# Antibody Fv substitutions against a DUF3828 domain-containing protein

Target, a DUF3828 domain-containing protein from Acidobacteriota: MIKAGRASLCAIIALCFFTSLWSQESADDSLPKVALVADNVGPRQIEELTSKSVPRDYAYAWKTMAEALEGNRPNLLGAYFTGFAKDNLVQRIADQKRTGIHTRYVDQGHKLEAIFYSPAGDAMQLRDRARLEIQIMDGSSVIHREQVNLQYLVLMTPGADRWLVRDLETTPEVHP

Starting Fv, with each chain numbered sequentially: VH: QVQLVQSGGGLVKPGGSLRLSCAASGFTFNYAQMSWIRQAPGKGLEWVSDIFWIVSRAEYADFVKGRLTISRDNVKNSMYLHMNSLRVEDTAVYYCARLDAKSSVWGQGTLVTVSA VL: EIVMTQSPGTLSLSPGETATLSCRASQMVDSDRLAWYQQRRGQAPRLLIYGASNRATDTPDRFRGSGSGTDFILTISRLEPEDFAVYYCQYTHKLILTFGQGTKLEIK

Folding the sequences together gives this model.
């Protein structure tokens, strides 16, 4: 069983996966910064590999989303988005095309808190506190810019080789 | 069963105020850019205002700037048009709308009559 | 500021005929931002065509949009009784929405 060969196979898989992650991360200096807090997540305990892959894949999701929105290129979204999150972003790009605008994000960081991790390890719900400058563009001209602090409720599910964003919804500010 | 249900409106004297309401159901309101569009009796469609969802930005037609204010309440899935300093020429049916690239959703319209 | 001018103001035709409605922009415009709306008497408007030539959800295939630059056309083939309504072109520039004054399609 894939899970049964854990000690030796996990070390080999982790090494290959680890070197791939490091190479990918070091080659992309424009990657949004994501800090994951998973201290209180459950019921499943977060694995060390998952605690590294989730924030990385979320950062790539945001990079991908920013590129798609700036370029009006919905075909980029499938790399890191699925489900309702992808459908909503495709619609958002269609709306941008109709009005003749595009959106540029200046990503200033994400504080990502894991709040639920399913027993099977197949779903993670997170809260993202994102700091962004949002620019509304007409061609090369910035016609509006605004600093925003946005909160998102995020659902991530694993794909074949990465975590995918399945739901990404803005929420009212949550006060602990 | 996507819907926009409007309320408010009525008769008001020049210089008066009204608030129009637009309640949404059947779609994700938090991701919708919303519009107000009006139609004077026997006349064509005229855009009044838009409100964004991702930024704190609203747009207004030149003729209404400073007198009308659009706002949204994402908890109540509602949009409002706050109308002040109303003039006789503001008499119209006011529609709320969500104008998607591939579709549109319109409210039923709310009549505002400004008359001495 | 962009002005959308529609012609004719009124078009009188019979069911089964073909209607041709024109919309002219005051300057060159991006056809991706050009839309056509239908408003039947006593009803709210509805989107028919977006991006100058793409049919909106539930728009019958007898509705065809065309044109670019400054000149846009809505063609309605095989007119049905429910097609006799007012039609508006609409353009969006830098988040400002502009409607044409409308073309009334009435039964002869």
């Amino acid at each position: 069983m894939i899970k049964a060969g854990r000690a030796s196979l996990c070390a080999i898989i982790a090494l290959c996966f680890f070197t791939s992650l490091w190479s990918q991360e070091s080659a992309d200096d424009s990657l949004p910064k994501v800090a994951l807090v998973a201290d209180n997540v459950g019921p499943r305990q977060i694995e060390e590999l998952t605690s590294k892959s989730v924030p990385r894949d979320y950062a790539y999701a945001w990079k991908t989303m920013a590129e798609a929105l700036e370029g009006n290129r919905p075909n980029l979204l499938g790399a890191y988005f699925t489900g309702f999150a992808k459908d909503n972003l495709v619609q958002r790009i269609a709306d941008q095309k109709r009005t003749g605008i595009h959106t540029r994000y200046v990503d200033q960081g994400h504080k990502l808190e894991a709040i639920f991790y399913s027993p099977a390890g197949d779903a993670m719900q997170l809260r993202d506190r994102a700091r962004l400058e949002i620019q509304i563009m007409d061609g090369s001209s910035v016609i509006h810019r605004e600093q925003v602090n946005l909160q998102y409720l995020v659902l991530m599910t694993p794909g074949a080789d990465r975590w995918l964003v399945r739901d990404l919804e803005t929420t009212p500010e949550v006060h602990p | 069963q996507v819907q926009l249900v409007q309320s408010g409106g009525g008769l008001v004297k020049p210089g008066g105020s009204l608030r129009l309401s637009c309640a949404a159901s059947g779609f994700t309101f938090n991701y919708a850019q919303m519009s107000w569009i009006r139609q004077a009796p026997g006349k064509g469609l005229e855009w009044v205002s838009d409100i964004f969802w991702i930024v704190s930005r609203a747009e207004y037609a030149d003729f209404v700037k400073g007198r009308l204010t659009i706002s949204r309440d994402n908890v109540k899935n509602s949009m409002y048009l706050h109308m002040n300093s109303l003039r006789v020429e503001d008499t119209a049916v006011y529609y709320c709308a969500r104008l998607d690239a591939k579709s549109s959703v319109w409210g039923q319209g709310t009549l505002v009559t400004v008359s001495a | 500021e962009i002005v959308m001018t529609q012609s004719p103001g009124t078009l009188s035709l019979s069911p089964g005929e073909t209607a041709t409605l024109s919309c002219r922009a005051s300057q060159m415009v991006d056809s991706d931002r050009l839309a056509w709306y239908q408003q039947r008497r006593g009803q709210a408007p509805r989107l028919l065509i977006y991006g100058a030539s793409n049919r909106a959800t539930d728009t019958p295939d007898r509705f065809r949009g065309s044109g670019s630059g400054t000149d846009f056309i809505l063609t309605i083939s095989r007119l049905e009784p429910e097609d006799f309504a007012v039609y508006y072109c609409q353009y969006t520039h830098k988040l400002i929405l502009t409607f044409g004054q409308g073309t009334k399609l009435e039964i002869k």

All structures and binding outcomes here are computed predictions, not measurements.

1. Under light K94S, the interface is predicted to become much weaker. Light Lys94, in CDR-L3, only grazes target Asp138, and the serine mutant cannot be placed reliably on the target. A long, positively charged side chain near that carboxylate may matter more than the faint contact suggests.

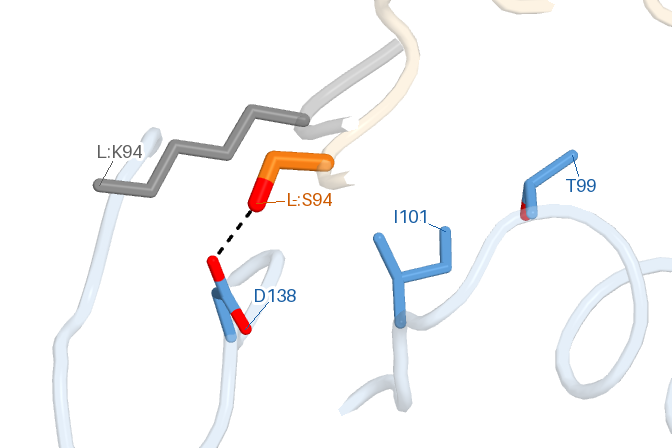
Light K94S with target Thr99, Ile101 and Asp138, showing the old side chain in gray, the new one in orange and target residues in blue. These views use one predicted model apiece and draw its polar contacts as dashes; the discussion ignores those that don't recur across predictions.

2. With heavy F52E, predicted affinity falls sharply. Heavy Phe52, in CDR-H2, lies at the edge of contact with Ile101 in a target loop, and the mutant yields no dependable model of the complex. Replacing an aromatic ring with a carboxylate probably puts a charge in nonpolar surroundings that compensate poorly for lost water.

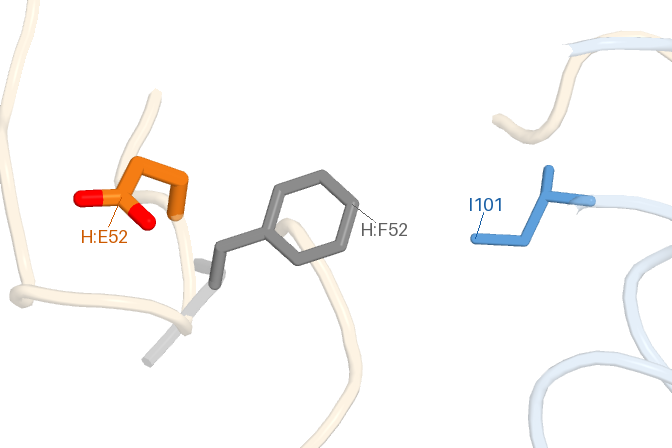
Heavy F52E beside target Ile101.

3. Relative to the baseline, light T92Y seems to leave modeled complex formation about the same. Threonine and tyrosine at this CDR-L3 position both rest against Thr99, at the end of a target helix. The ring apparently fits but finds no new partner, and the baseline keeps threonine.

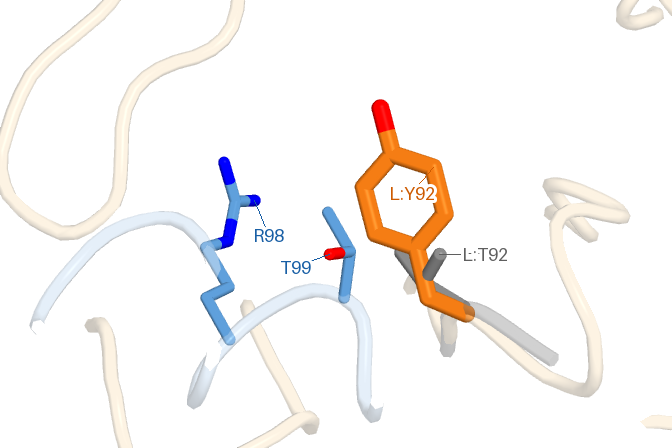
Light T92Y near target Arg98 and Thr99.

4. For heavy S56T + light D32T, the affinity prediction is a steep decline. Heavy Ser56, in CDR-H2, hydrogen-bonds to target Glu146 through its backbone and side chain, while light Asp32, in CDR-L1, brushes target Lys97 and Arg98. The mutant's placement is uncertain. An added methyl could crowd the serine's bonds, or the lost acid could weaken attraction to the basic residues, but the effects cannot be separated.

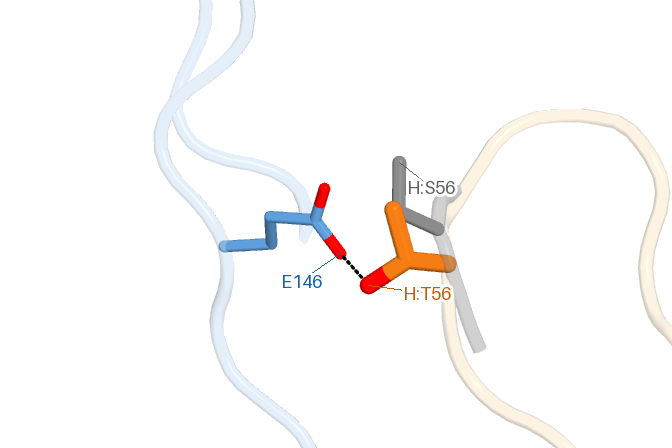
Heavy S56T beside target Glu146.

5. Under heavy V55T, the modeled interface becomes weaker. Threonine has nearly the shape of valine and keeps its CDR-H2 contacts with Ile134, His144 and Glu146 on the target's strands. Elsewhere, heavy Tyr31 reaches target Arg92 and light Lys94 forms a salt bridge with target Asp138, while light Arg33 leaves target Thr99. These mixed shifts do not clearly explain the decline.

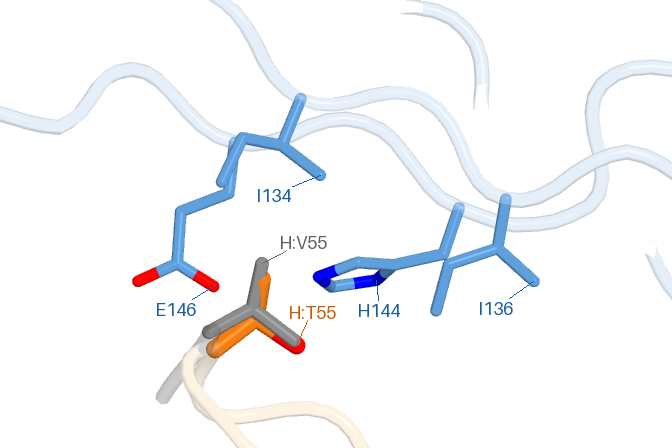
Heavy V55T with target Ile134, Ile136, His144 and Glu146.

6. In the event of heavy L99D + D100I, affinity is expected to drop greatly. In CDR-H3, heavy Leu99 skims target Arg98, and heavy Asp100 bonds to that arginine through its backbone while lying near the like charge of target Asp95. Moving the acid back one position might seem to relieve repulsion, yet no credible binding arrangement emerges. Either substitution could disturb the loop.

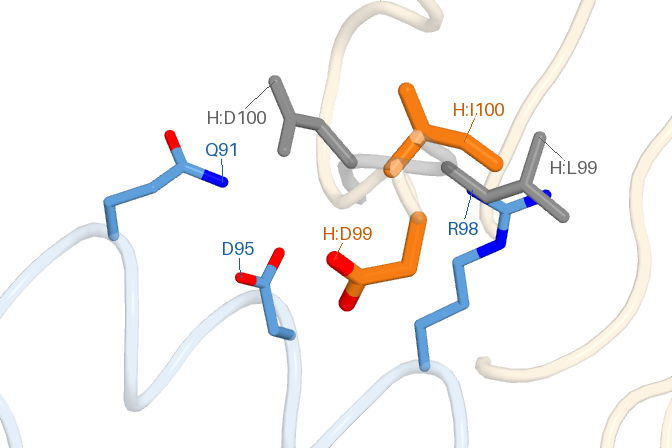
Heavy L99D + D100I, laid onto the baseline pose, with target Gln91, Asp95 and Arg98.

7. Compared with the baseline, heavy V55T + light T92H appears to disfavor the modeled complex strongly. The original residues meet separate patches, heavy Val55 on the target's strands and light Thr92 on target Thr99, and the mutant has no well-defined position. The loss exceeds that of heavy V55T alone, suggesting an added cost from histidine in this combination.

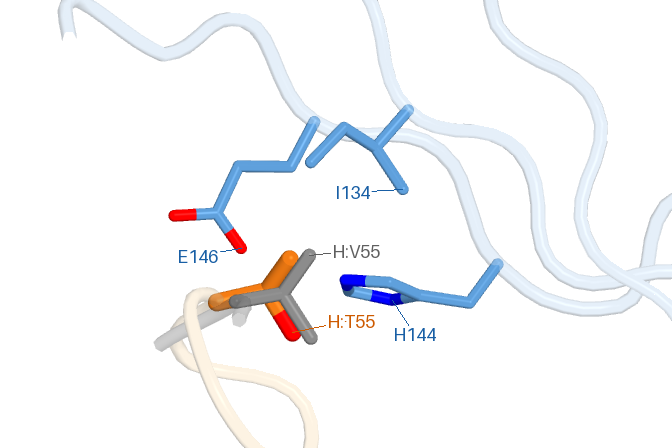
Heavy V55T with target Ile134, His144 and Glu146.

8. The affinity forecast for heavy A101K is a large decline. Heavy Ala101, in CDR-H3, nestles against Ala94 and Asp95 of the target helix, with a backbone hydrogen bond to Asp95. The lysine mutant cannot be positioned with confidence. Although lysine could in principle pair with the aspartate, it is probably too bulky here and would also approach target Lys97 and Arg98.

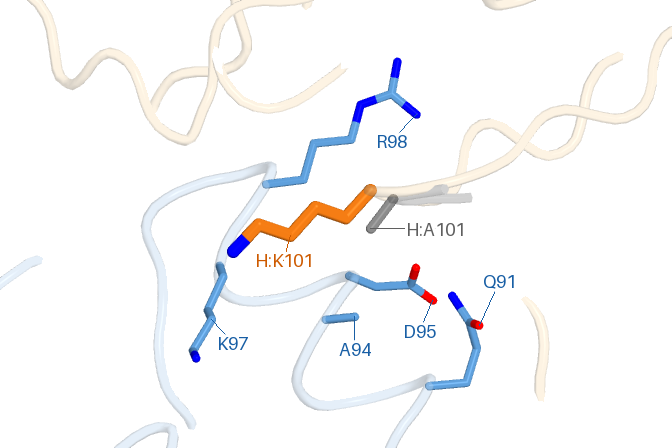
Heavy A101K, laid onto the baseline pose, with target Gln91, Ala94, Asp95, Lys97 and Arg98.

9. With heavy S103R, the interface is computed to weaken. Heavy Ser103 makes only marginal contact with target Arg98, and its replacement finds no lasting partner. The backbone bond from heavy Asp100 to target Arg98 also disappears, so the larger, charged residue may act indirectly by shifting CDR-H3.

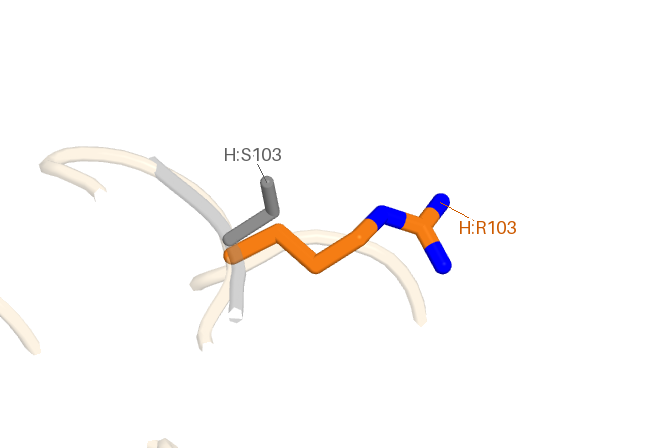
Heavy S103R, with no target residue close enough to be drawn.

10. In the event of heavy R57Y, predicted affinity increases. Heavy Arg57, in CDR-H2, both hydrogen-bonds to target His144 and lies against it. Tyrosine gives up the bond but keeps the packing, and heavy Val55 gains contact with target Ile136. A neutral aromatic ring plausibly suits this partly hydrophobic surface better than a flexible cation. This mutant becomes the baseline.

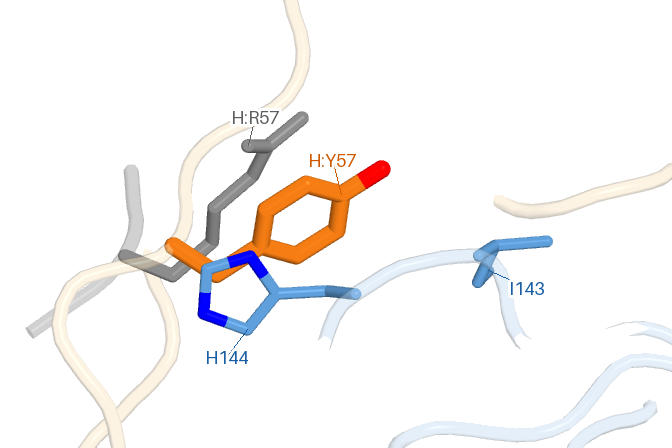
Heavy R57Y with target Ile143 and His144.

11. Relative to the new baseline, light T92H is predicted to disfavor complex formation. Histidine touches target Thr99 just as threonine does, so the contacts offer no explanation. Since tyrosine is tolerated on the earlier baseline, size alone is an unlikely cause.

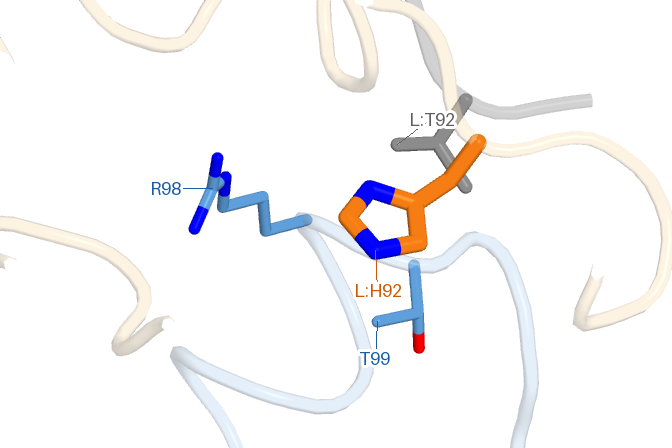
Light T92H near target Arg98 and Thr99.

12. For heavy S56A + D100N, the expected affinity falls below the baseline. Alanine retains the backbone bond to target Glu146 but lacks the hydroxyl that also binds it. Asparagine removes the like charge near target Asp95, yet only grazes target Gln91, Asp95 and Arg98. Heavy Leu99 also loses the backbone bond it makes to target Arg98 in this baseline. The lost bonds may outweigh any electrostatic relief, though neither substitution is tested alone.

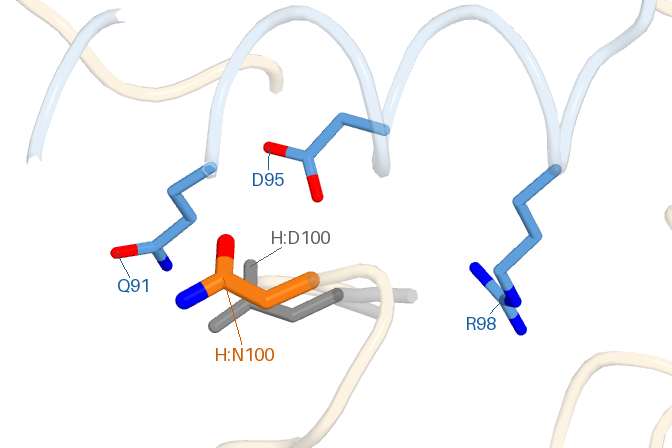
Heavy D100N with target Gln91, Asp95 and Arg98.

13. Under heavy L99E, the predicted interface becomes weaker. Glutamate forms no salt bridge with target Arg98 and no other persistent contact, and the leucine's backbone bond to that arginine is lost. A new contact between light Lys94 and target Ile143 does not make up the difference. Leucine may help hold CDR-H3 in a shape that an acid does not support.

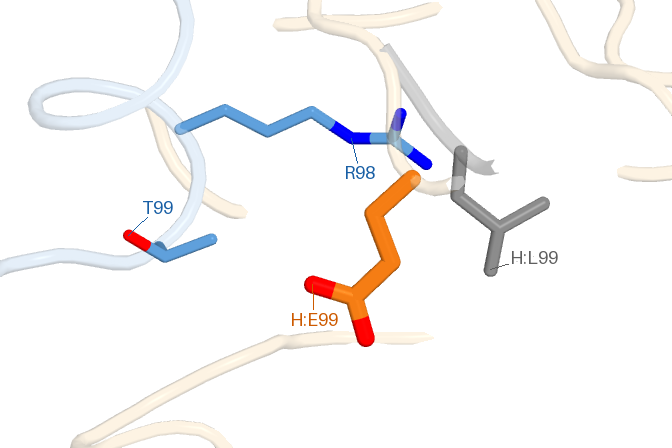
Heavy L99E near target Arg98 and Thr99.

14. With heavy V55R + L99E, computed affinity decreases greatly. Heavy Arg55 abandons the valine's contacts with target Ile134, Ile136, His144 and Glu146, while heavy Glu99 rests on target Arg98 without the backbone bond. Neighbors change partners: heavy Trp53 moves from target Arg92 to Ile134, and heavy Ile54 from target Leu150 to Glu146. The loss exceeds that of heavy L99E alone, suggesting that arginine fits poorly and displaces CDR-H2.

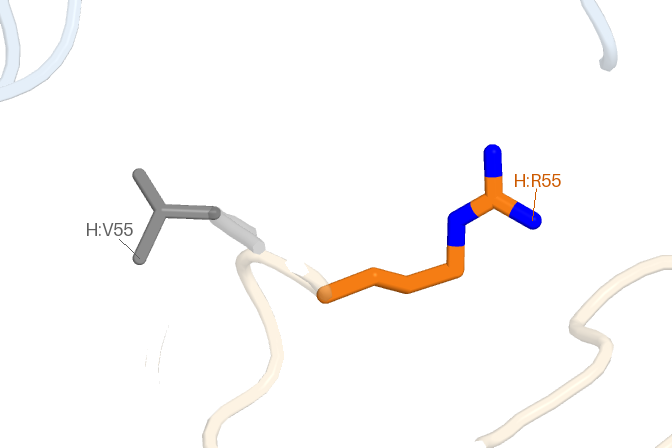
Heavy V55R, with the baseline binder laid onto the new pose and no target residue close enough to be drawn.

15. Against the baseline, heavy V55T + light K94R seems to favor formation of the modeled complex. Heavy Thr55 keeps target Ile134 and Glu146 but loses Ile136 and His144. Where light Lys94 simply lies against target Asp138, arginine forms a salt bridge with it, contacts target Ile101 and Ile143, and bonds backbone to backbone with target Thr99. In CDR-H1, heavy Thr28 and Tyr31 gain target Asn88 and heavy Asn30 gains target Thr170, while heavy Tyr31 leaves target Glu169. The broad guanidinium group is a plausible contributor, given the earlier decline with heavy V55T, but light K94R is never tested alone. Both substitutions are carried forward.

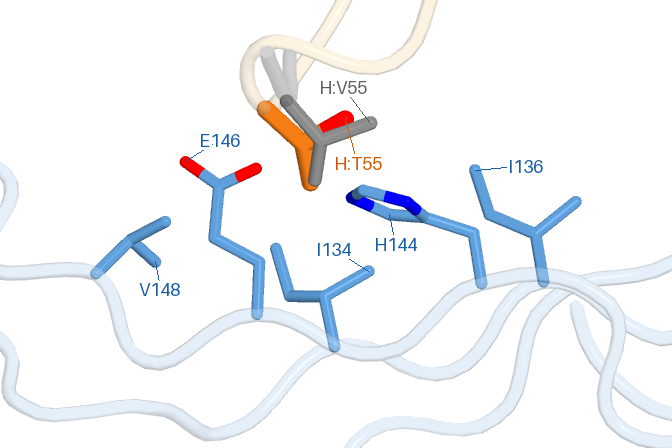
Heavy V55T with target Ile134, Ile136, His144, Glu146 and Val148.

16. For light L95D, the affinity prediction is a large decline. Light Leu95, in CDR-L3, has no persistent target contact in this baseline, whereas aspartate touches target Thr99. Across the interface, heavy Thr28 loses its bond to target Asn88, and heavy Tyr31 trades target Asn88 and Leu89 for Glu169 and Thr170. The leucine may support the loop or the pairing of the chains, so that a charge here unsettles distant contacts.

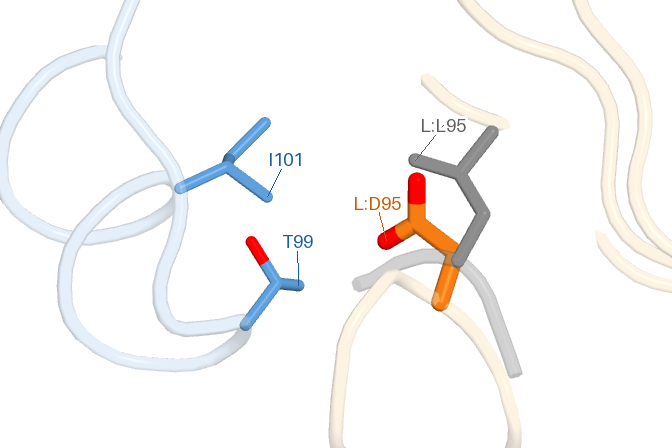
Light L95D near target Thr99 and Ile101.

The best design is mutant 15, which carries heavy V55T + R57Y + light K94R. Its interface is modeled with confidence, and it is predicted to bind far better than the starting Fv.

Final Fv: VH: QVQLVQSGGGLVKPGGSLRLSCAASGFTFNYAQMSWIRQAPGKGLEWVSDIFWITSYAEYADFVKGRLTISRDNVKNSMYLHMNSLRVEDTAVYYCARLDAKSSVWGQGTLVTVSA VL: EIVMTQSPGTLSLSPGETATLSCRASQMVDSDRLAWYQQRRGQAPRLLIYGASNRATDTPDRFRGSGSGTDFILTISRLEPEDFAVYYCQYTHRLILTFGQGTKLEIK

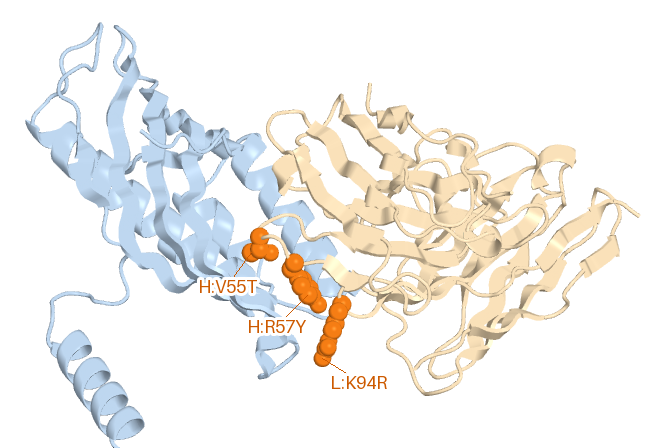
The whole final complex, with the target in pale blue, the binder in pale orange and side chains that differ from the start as orange spheres.

On the target's strands and adjoining loop, the predictions favor a largely nonpolar CDR-H2. Heavy Phe52 covers target Ile101, Thr103 and Ile136, heavy Ile54 meets target Tyr105, Ile134 and Leu150, and an aromatic heavy Tyr57 lies on target Ile136, Ile143 and His144. Heavy position 55 appears to need a compact residue, with threonine favored only in the final combination, and heavy Ser56 supplies a hydroxyl for target Glu146. Beside this patch, target Asp138 appears to want a long cation at light position 94, arginine in the best design.

Along the target helix, the models favor a small heavy Ala101 and an unchanged CDR-H3 whose backbone bonds to target Asp95 and Arg98. Light Arg33 and Thr92 meet target Arg98 and Thr99, and heavy Thr28, Tyr31 and Trp53 engage the stretch from target Asn88 to Arg92. The predictions argue against acids at heavy 52, heavy 99 and light 95, long cations at heavy 55, 101 and 103, histidine at light 92 and serine at light 94. A nearby opposite charge is not reason enough for a substitution, and residues with little direct contact may still be worth keeping.